The target was an HTH cro/C1-type domain-containing protein.

Target sequence: MSERLANSLKDERARLNLTQADLATLVGVSRKTINTVENEVFVPSALLALKLAAALGKPVEAVFRVEYG

Starting nanobody (VHH) sequence, numbered sequentially: DVQLVESGGGLVQPGGSLRLSCAASGRTSSLNTMGWFRQAPGKEREFIGAIYLKIDKPYYAVSEKGRFTISRDNSKNTLYLQMNSLRPEDTAVYYCAAQLPLGYRDRTEYYDYWGQGTLVTVSS

Predicted complex (target, then binder):
Amino acid sequence: MSERLANSLKDERARLNLTQADLATLVGVSRKTINTVENEVFVPSALLALKLAAALGKPVEAVFRVEYG
Amino acid sequence: DVQLVESGGGLVQPGGSLRLSCAASGRTSSLNTMGWFRQAPGKEREFIGAIYLKIDKPYYAVSEKGRFTISRDNSKNTLYLQMNSLRPEDTAVYYCAAQLPLGYRDRTEYYDYWGQGTLVTVSS
């Protein structure tokens, strides 16, 4: 049984008409970093996760969650 | 040590237009967001819209769709609020505000700097 950090980044940034590049600029990382977080290739630091949630106007737990399986 | 100064408020007839300005000075390069709020008599401060400075992309409260436009002049560190088709219910004190760290754009507690406000009165 494996755990993963699931996220709603794609849906939430689309709701705000933000591209991956836009979101990357807002939080100070590369577009590739956003892409890899969004696709669950890279688990972000707590700092990056909080910055992403703030940029999307949501609490962090509304954007990221732990899932099993 | 960021200062925000609003200007352009005044008396305007219903249906008219007004452009508010917010001049930012001091250590402005670290700011992430600038926004506009308003407070009508007897009401709580209401979010109008904000702009993400690093991407120059505005976001508006749902209630303000179509009548108000946020823009800026990067060379002057100035934020604008263009208000069209003004109605008596738009009468309020209009505030410019800015976020140093990123926060929720529509919540006053996440704005670190505030201007003094400029009064807009819409009446015949």
């Amino acid at each position: 049984m494996s755990e993963r950090l699931a996220n709603s980044l794609k849906d939430e940034r689309a709701r705000l008409n933000l591209t991956q590049a836009d979101l990357a600029t807002l939080v100070g990382v590369s577009r590739k970093t956003i892409n890899t977080v969004e696709n669950e290739v890279f688990v972000p630091s707590a700092l990056l996760a909080l910055k992403l949630a703030a940029a999307l106007g949501k609490p962090v737990e509304a954007v990221f969650r732990v899932e099993y399986g | 040590d960021v200062q925000l100064v609003e200007s352009g408020g005044g008396l305007v007839q219903p249906g008219g237009s007004l452009r508010l300005s917010c001049a930012a000075s001091g250590r402005t390069s670290s700011l992430n967001t600038m926004g506009w709020f308003r407070q009508a008599p007897g009401k709580e401060r209401e979010f109008i819209g904000a702009i993400y400075l690093k991407i120059d992309k505005p976001y508006y409260a749902v209630s303000e769709k179509g009548r108000f436009t946020i823009s800026r002049d990067n060379s002057k560190n100035t934020l604008y609020l263009q208000m069209n088709s003004l109605r008596p219910e738009d009468t309020a004190v209009y505030y410019c505000a800015a976020q140093l760290p990123l926060g929720y754009r529509d919540r006053t507690e996440y704005y670190d700097y505030w201007g003094q406000g400029t009064l807009v009165t819409v009446s015949s």

All structures and effects on binding described here were predicted by computer rather than measured.

The first step changed Y to R at position 104, in the binder's CDR3 loop. The tyrosine had rested against target G57 and K58 and hydrogen-bonded to the K58 backbone. The mutation was predicted to be tolerated, with no clear gain, so the starting design remained the parent sequence, the one on which further mutations were made. Arginine lay against target G57 and bonded to its backbone instead, so one backbone bond may have compensated for the other.

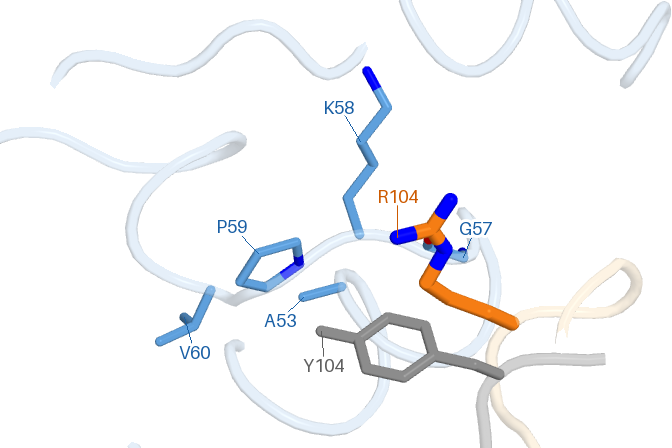
Y to R at binder position 104 near target G57, K58 and P59, with the old side chain gray, the new one orange and target residues blue. The close-ups each come from a single predicted structure, whose polar contacts are dashed; the text goes by what most predictions agree on, which may be fewer bonds.

Step two changed R to F at binder position 105, where arginine had touched target L16 and sat close to target R15. The modelled interface improved greatly, and this design became the parent sequence. Phenylalanine kept the L16 contact without placing one positive charge beside another. Relief of that repulsion and a better hydrophobic partner for the leucine probably both helped.

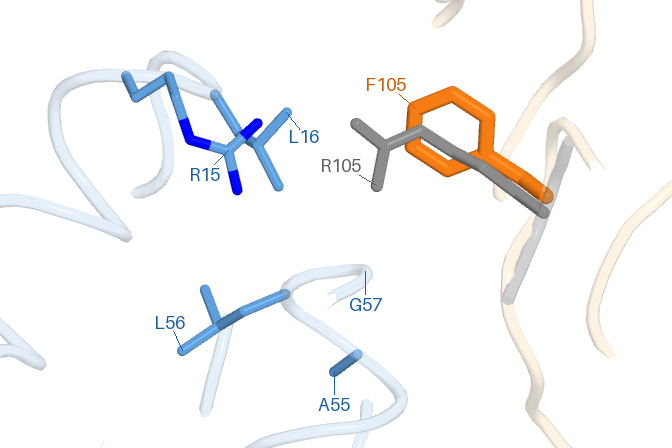
R to F at binder position 105, beside target R15 and L16.

In the binder's CDR2 loop, step three changed K to N at position 57. The lysine had formed a salt bridge with target D22 and a hydrogen bond to the backbone of target N17. Predicted binding was much weaker, and the mutation was dropped. Asparagine kept the N17 bond and touched target L18, but the salt bridge vanished, as did backbone bonds that binder Y59 and Y104 made in the parent sequence. In this setting, the new contact apparently could not offset those losses.

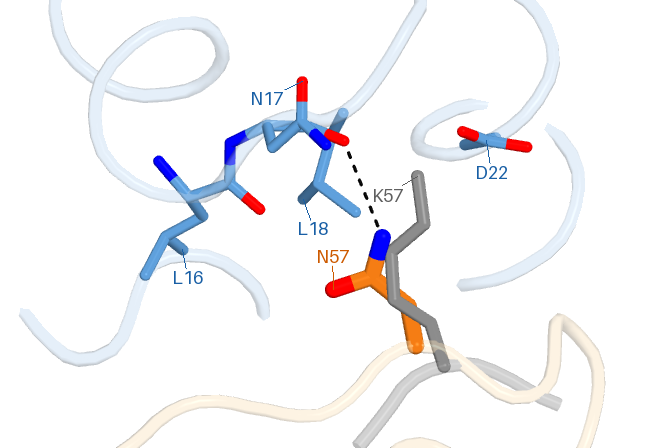
K to N at binder position 57, with target N17, L18 and D22.

Next came L to M at binder position 102, whose leucine had lain against target L26 and A55. Predicted affinity fell, so leucine stayed. Methionine touched target A54 and A55 but not L26, and binder Y59 and Y104 again lost their hydrogen bonds. The flexible, unbranched chain may have seated the loop less well.

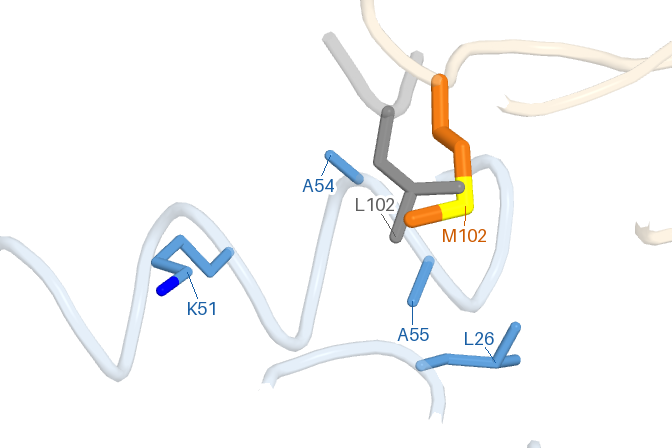
L to M at binder position 102, among target L26, A54 and A55.

Step five changed Y to V at binder position 52. This CDR2 tyrosine had leaned on target L26 and hydrogen-bonded to the backbone of target A55. By the model, the variant was far less likely to bind, and it was discarded. It could not be placed reliably on the target, leaving no new contacts to examine. Valine lacks both the ring and the hydroxyl, so it probably could do neither of tyrosine's jobs.

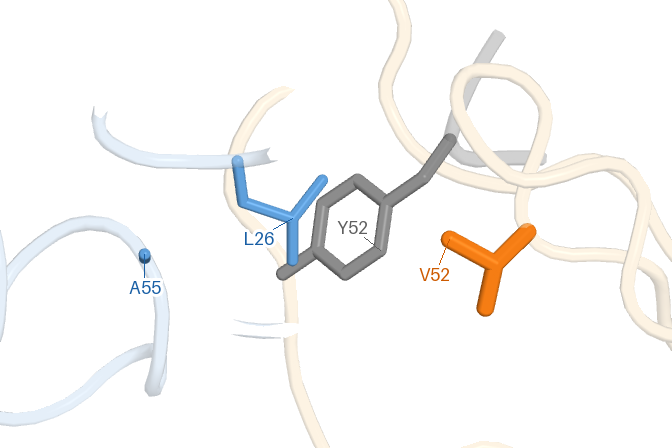
Y to V at binder position 52, with target L26 and A55.

The sixth step was I to K at binder position 55, where isoleucine had nestled against D22, T25 and L26 on a target helix. The mutation was predicted to be severely damaging and was not kept. No trustworthy bound arrangement emerged. Although an acidic residue lay nearby, the site probably suited a compact hydrophobic group better than a long, charged one.

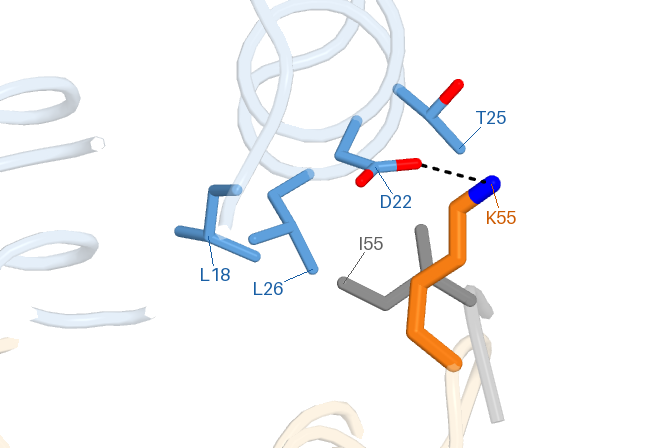
I to K at binder position 55, facing target D22, T25 and L26.

Step seven changed F to L at binder position 105, replacing the ring that lay on target L16. The modelled interface deteriorated, and phenylalanine was retained. Leucine only grazed L16, while binder Y59 lost its hydrogen bond and binder Y104 its contact with target A54. Since both side chains are neutral and hydrophobic, the ring's size and shape seemed to matter in their own right.

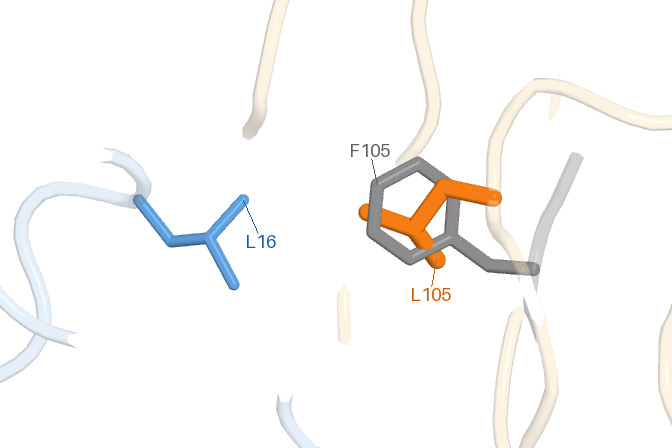
F to L at binder position 105, next to target L16.

In step eight the mutation was Y to S at binder position 59. Tyrosine had both touched target L16 and hydrogen-bonded to its backbone. Predicted binding was weaker, leaving the parent sequence unchanged. Serine hardly reached L16, and although some contacts appeared elsewhere, binder L102 left target L26 and binder Y104 lost its hydrogen bond. A small polar residue was probably poor cover for the target's leucine.

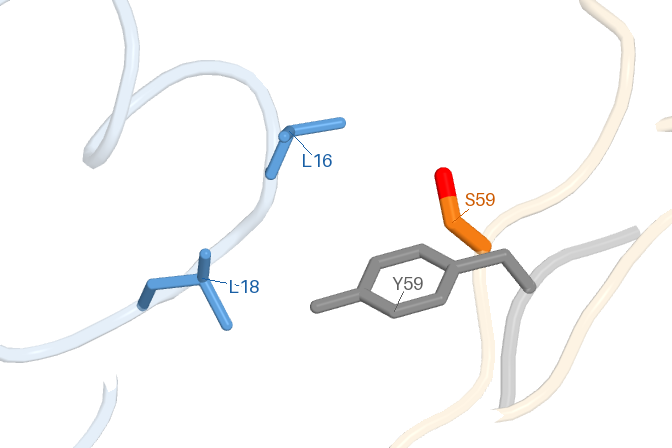
Y to S at binder position 59, near target L16 and L18.

Step nine changed I to W at binder position 55, the residue contacting target D22, T25 and L26. Predicted affinity fell sharply, and the variant was set aside. The model found no dependable placement for it. Tryptophan is hydrophobic, but its double ring may have been too bulky to sit against this helix.

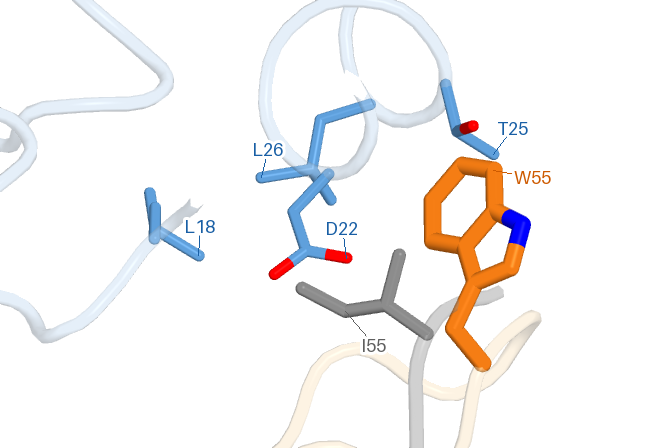
I to W at binder position 55, with target D22, T25 and L26.

The tenth step changed K to Y at binder position 57, replacing the lysine that linked target D22 and the N17 backbone. This was predicted to be damaging, so lysine remained. Tyrosine touched and hydrogen-bonded to N17 but could not form a salt bridge. That loss may have contributed, along with binder Y104 losing its contact with target A54 and its bond to target K58.

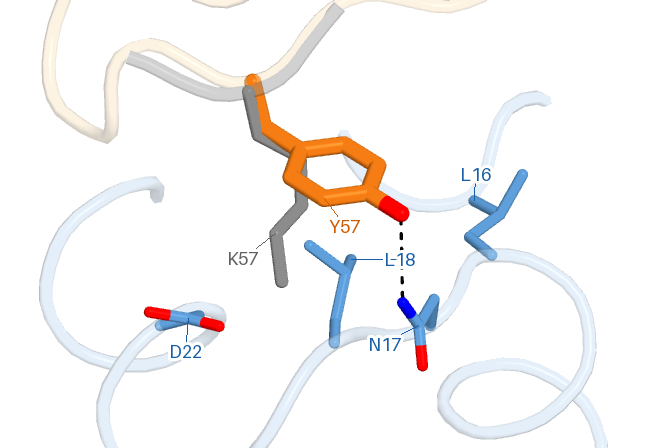
K to Y at binder position 57, beside target N17 and D22.

Step eleven was Y to L at binder position 52, where tyrosine had engaged target L26 and the A55 backbone. Predicted binding was far weaker, and the mutation was rejected. No reliable complex was obtained, but the result suggested that a hydrophobic chain larger than valine still could not replace the ring and its hydroxyl.

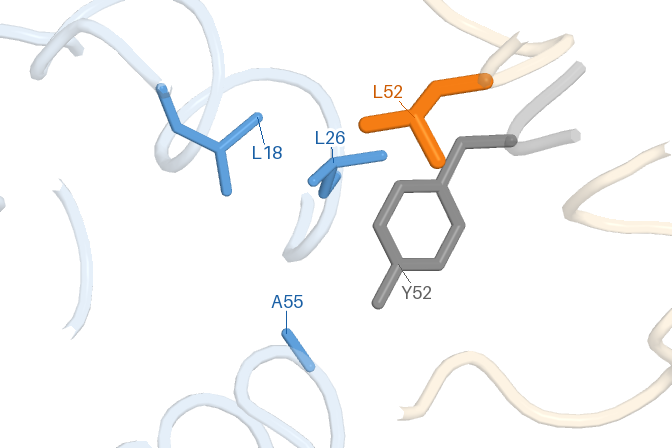
Y to L at binder position 52, near target L18, L26 and A55.

Step twelve exchanged the same binder tyrosine, with its L26 contact and A55 bond on the target, through Y to D at position 52. The design was much less likely to bind, by the model, and went no further. Its position on the target was uncertain. Aspartate is short and costly to bury, and when charged it cannot donate a hydrogen bond as tyrosine does, any of which could have mattered.

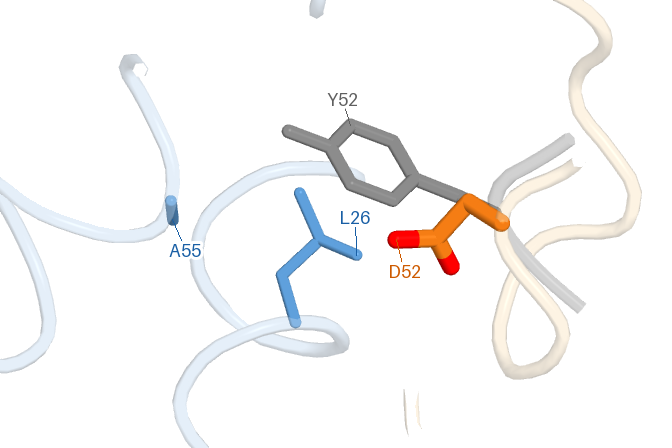
Y to D at binder position 52, with target L26 and A55.

Step thirteen changed Y to I at binder position 52, again replacing the partner of target L26 and A55. Predicted affinity fell steeply, and tyrosine stayed. Here too the bound structure was unresolved. Like valine and leucine, isoleucine offers neither a ring nor a side-chain hydrogen bond, though these steps could not separate the importance of the two.

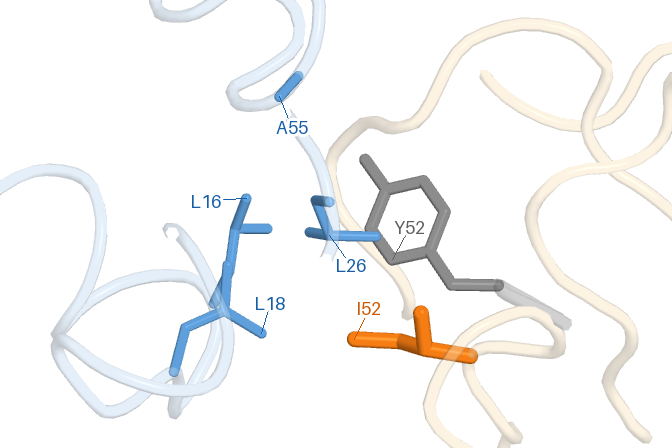
Y to I at binder position 52, among target L16, L18, L26 and A55.

Step fourteen combined two binder mutations, I to F at position 55 and Y to M at position 59. Isoleucine had touched target D22, T25 and L26, while tyrosine had touched and bonded to target L16. The modelled interface deteriorated, and neither was kept. Both new residues retained those neighbours, but the L16 hydrogen bond disappeared, and binder L102 shifted from target L26 to V27 and K51. The larger ring may have nudged the binder, although the cost could not be assigned to either mutation.

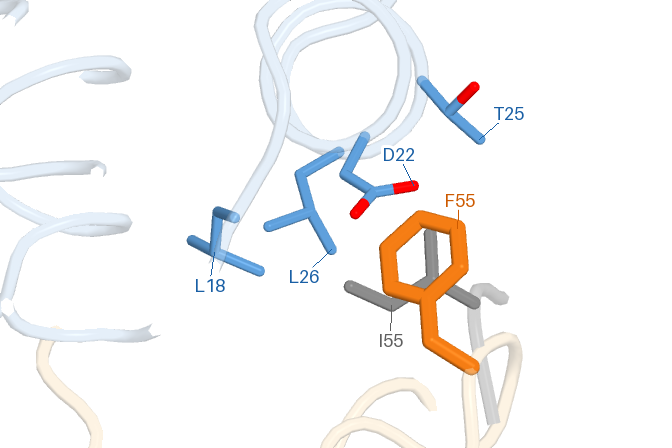
I to F at binder position 55, against target D22, T25 and L26.

Step fifteen paired K to N at position 57 with Y to L at position 59. The binder's lysine had engaged target D22 and the N17 backbone, and its tyrosine had lain on target L16 and bonded to that backbone. Predicted affinity rose, and the double mutant became the parent sequence. Binder N57 now made the L16 backbone bond and touched target L18, while binder L59 covered L16. Elsewhere, binder Y52, K54 and Y104 gained contacts with target A55, T25 and A53, respectively. Asparagine alone had been very damaging in the model, so its value depended on its neighbour. Leucine plausibly freed the L16 backbone for asparagine while preserving hydrophobic contact, but it was never tested alone.

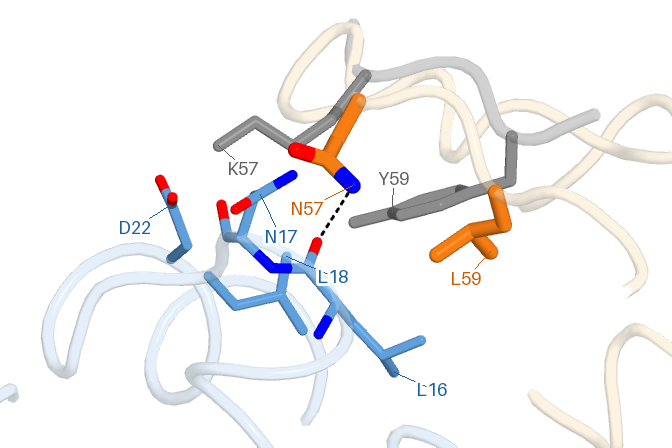
K to N at binder position 57 and Y to L at position 59, with target L16, N17, L18 and D22.

Step sixteen made the binder mutations N to S at position 57 and Y to R at position 104. Asparagine had bonded to target L16 and touched L18; tyrosine had spanned target A53, A54, G57 and K58 and bonded to the K58 backbone. Predicted binding was much weaker, so the parent sequence stood. Serine scarcely met L18, arginine missed A53, both backbone bonds were gone, and binder K54 left target T25. Loosening both loops together may explain the size of the effect.

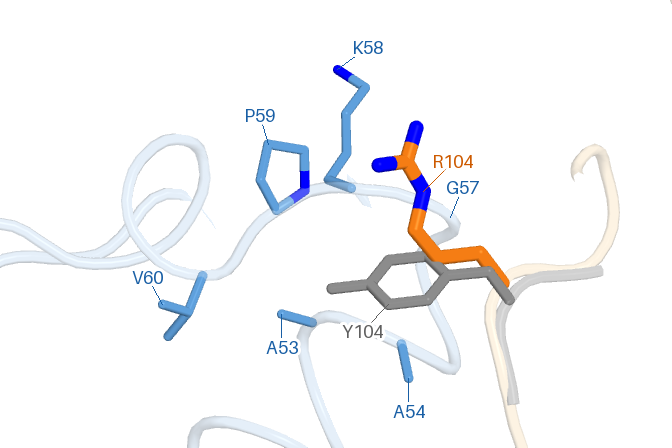
Y to R at binder position 104, with target A53, A54, G57 and K58.

Step seventeen changed L to F at position 102 and D to L at position 106. The binder's leucine had touched target A55, whereas its aspartate had no consistent partner. The pair was predicted to be damaging and was dropped. Phenylalanine reached target K51, A54 and A55, and the new leucine just brushed target G57. These contacts did not explain the decline.

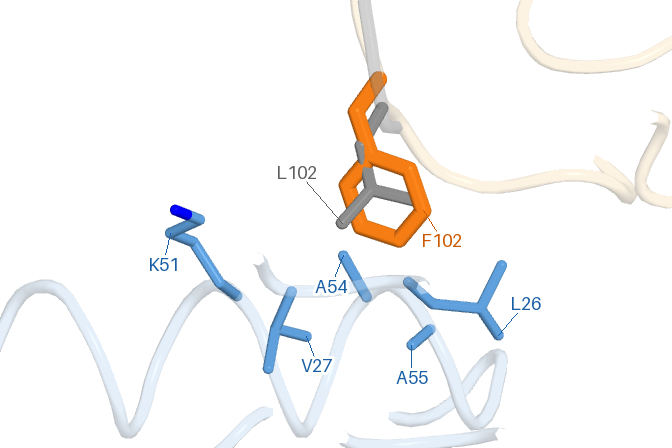
L to F at binder position 102, near target K51, A54 and A55.

Step eighteen applied Y to R at binder position 104 alone, replacing the tyrosine that covered target A53, A54, G57 and K58. The modelled interface deteriorated, and tyrosine was retained. Arginine touched only G57 and K58, with no backbone bond, and binder K54 lost target T25. The same mutation had been neutral in the starting design, perhaps because tyrosine covered less surface there and arginine found a substitute bond.

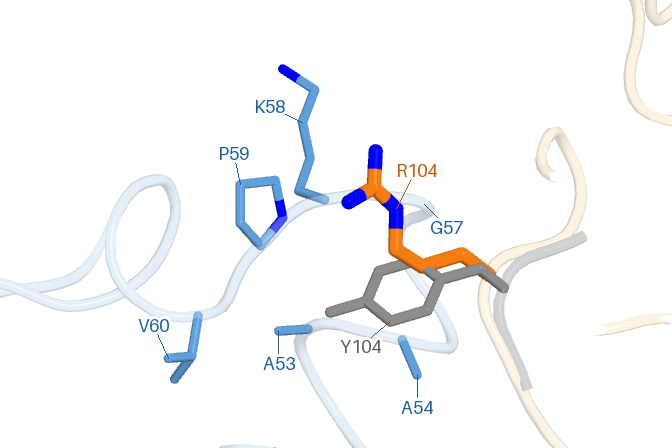
Y to R at binder position 104, beside target A53, A54, G57 and K58.

Step nineteen combined G to N at position 103 with Y to Q at position 104. The binder's glycine had only skimmed target A54, next to the tyrosine's broad patch from A53 to K58. By the model, this design was far less likely to bind, and it was not adopted. Asparagine made similarly faint contact, while glutamine kept target G57 and K58 but lost both alanines and the backbone bond. Losing the ring was a plausible cause, though so was losing glycine's backbone freedom.

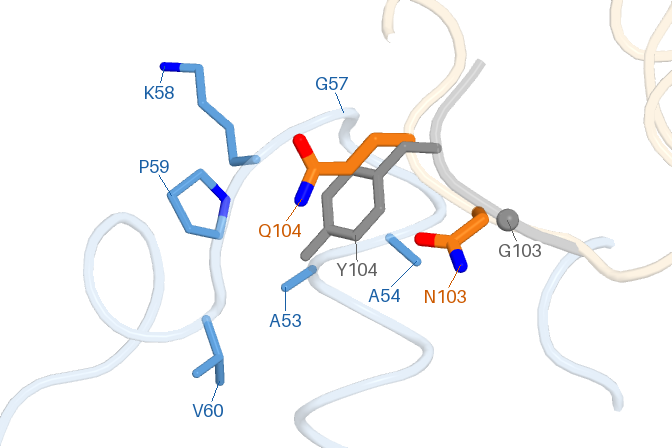
G to N at binder position 103 and Y to Q at position 104, with target A53, A54, G57 and K58.

The best design overall came from step fifteen and carried K to N at position 57, Y to L at position 59 and R to F at position 105. Its predicted binding was far stronger than that of the starting design, and its interface was modelled with confidence.

Final sequence: DVQLVESGGGLVQPGGSLRLSCAASGRTSSLNTMGWFRQAPGKEREFIGAIYLKIDNPLYAVSEKGRFTISRDNSKNTLYLQMNSLRPEDTAVYYCAAQLPLGYFDRTEYYDYWGQGTLVTVSS

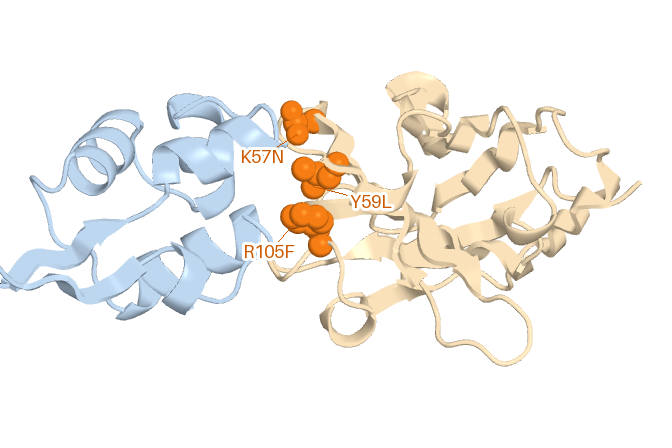
The whole final complex, with the target pale blue, the binder pale orange and side chains that differ from the start as orange spheres.

Taken together, the predictions favored a binder that covered the target's hydrophobic L16, L18, L26 and A53 to A55 while hydrogen-bonding to nearby backbone. In CDR2, they favored tyrosine at position 52 for target L26 and A55, and compact, hydrophobic isoleucine at 55 against the helix bearing D22, T25 and L26, with binder K54 also touching T25. Asparagine at 57 and leucine at 59 were favored as a pair, one bonding to the target's L16 backbone and the other lying against that residue. In CDR3, the preferred residues were leucine at 102 against target A55, tyrosine at 104 across target A53, A54, G57 and K58, and phenylalanine at 105 against target L16 and G57.

On the binder, the predictions argued against aliphatic or acidic replacements at 52, lysine or tryptophan at 55, serine at 59, methionine at 102 and flexible polar chains in place of the well-seated ring at 104. They also disfavored giving up the salt bridge at 57 without the accompanying change at 59, and placing a positive charge at 105 beside the target's R15.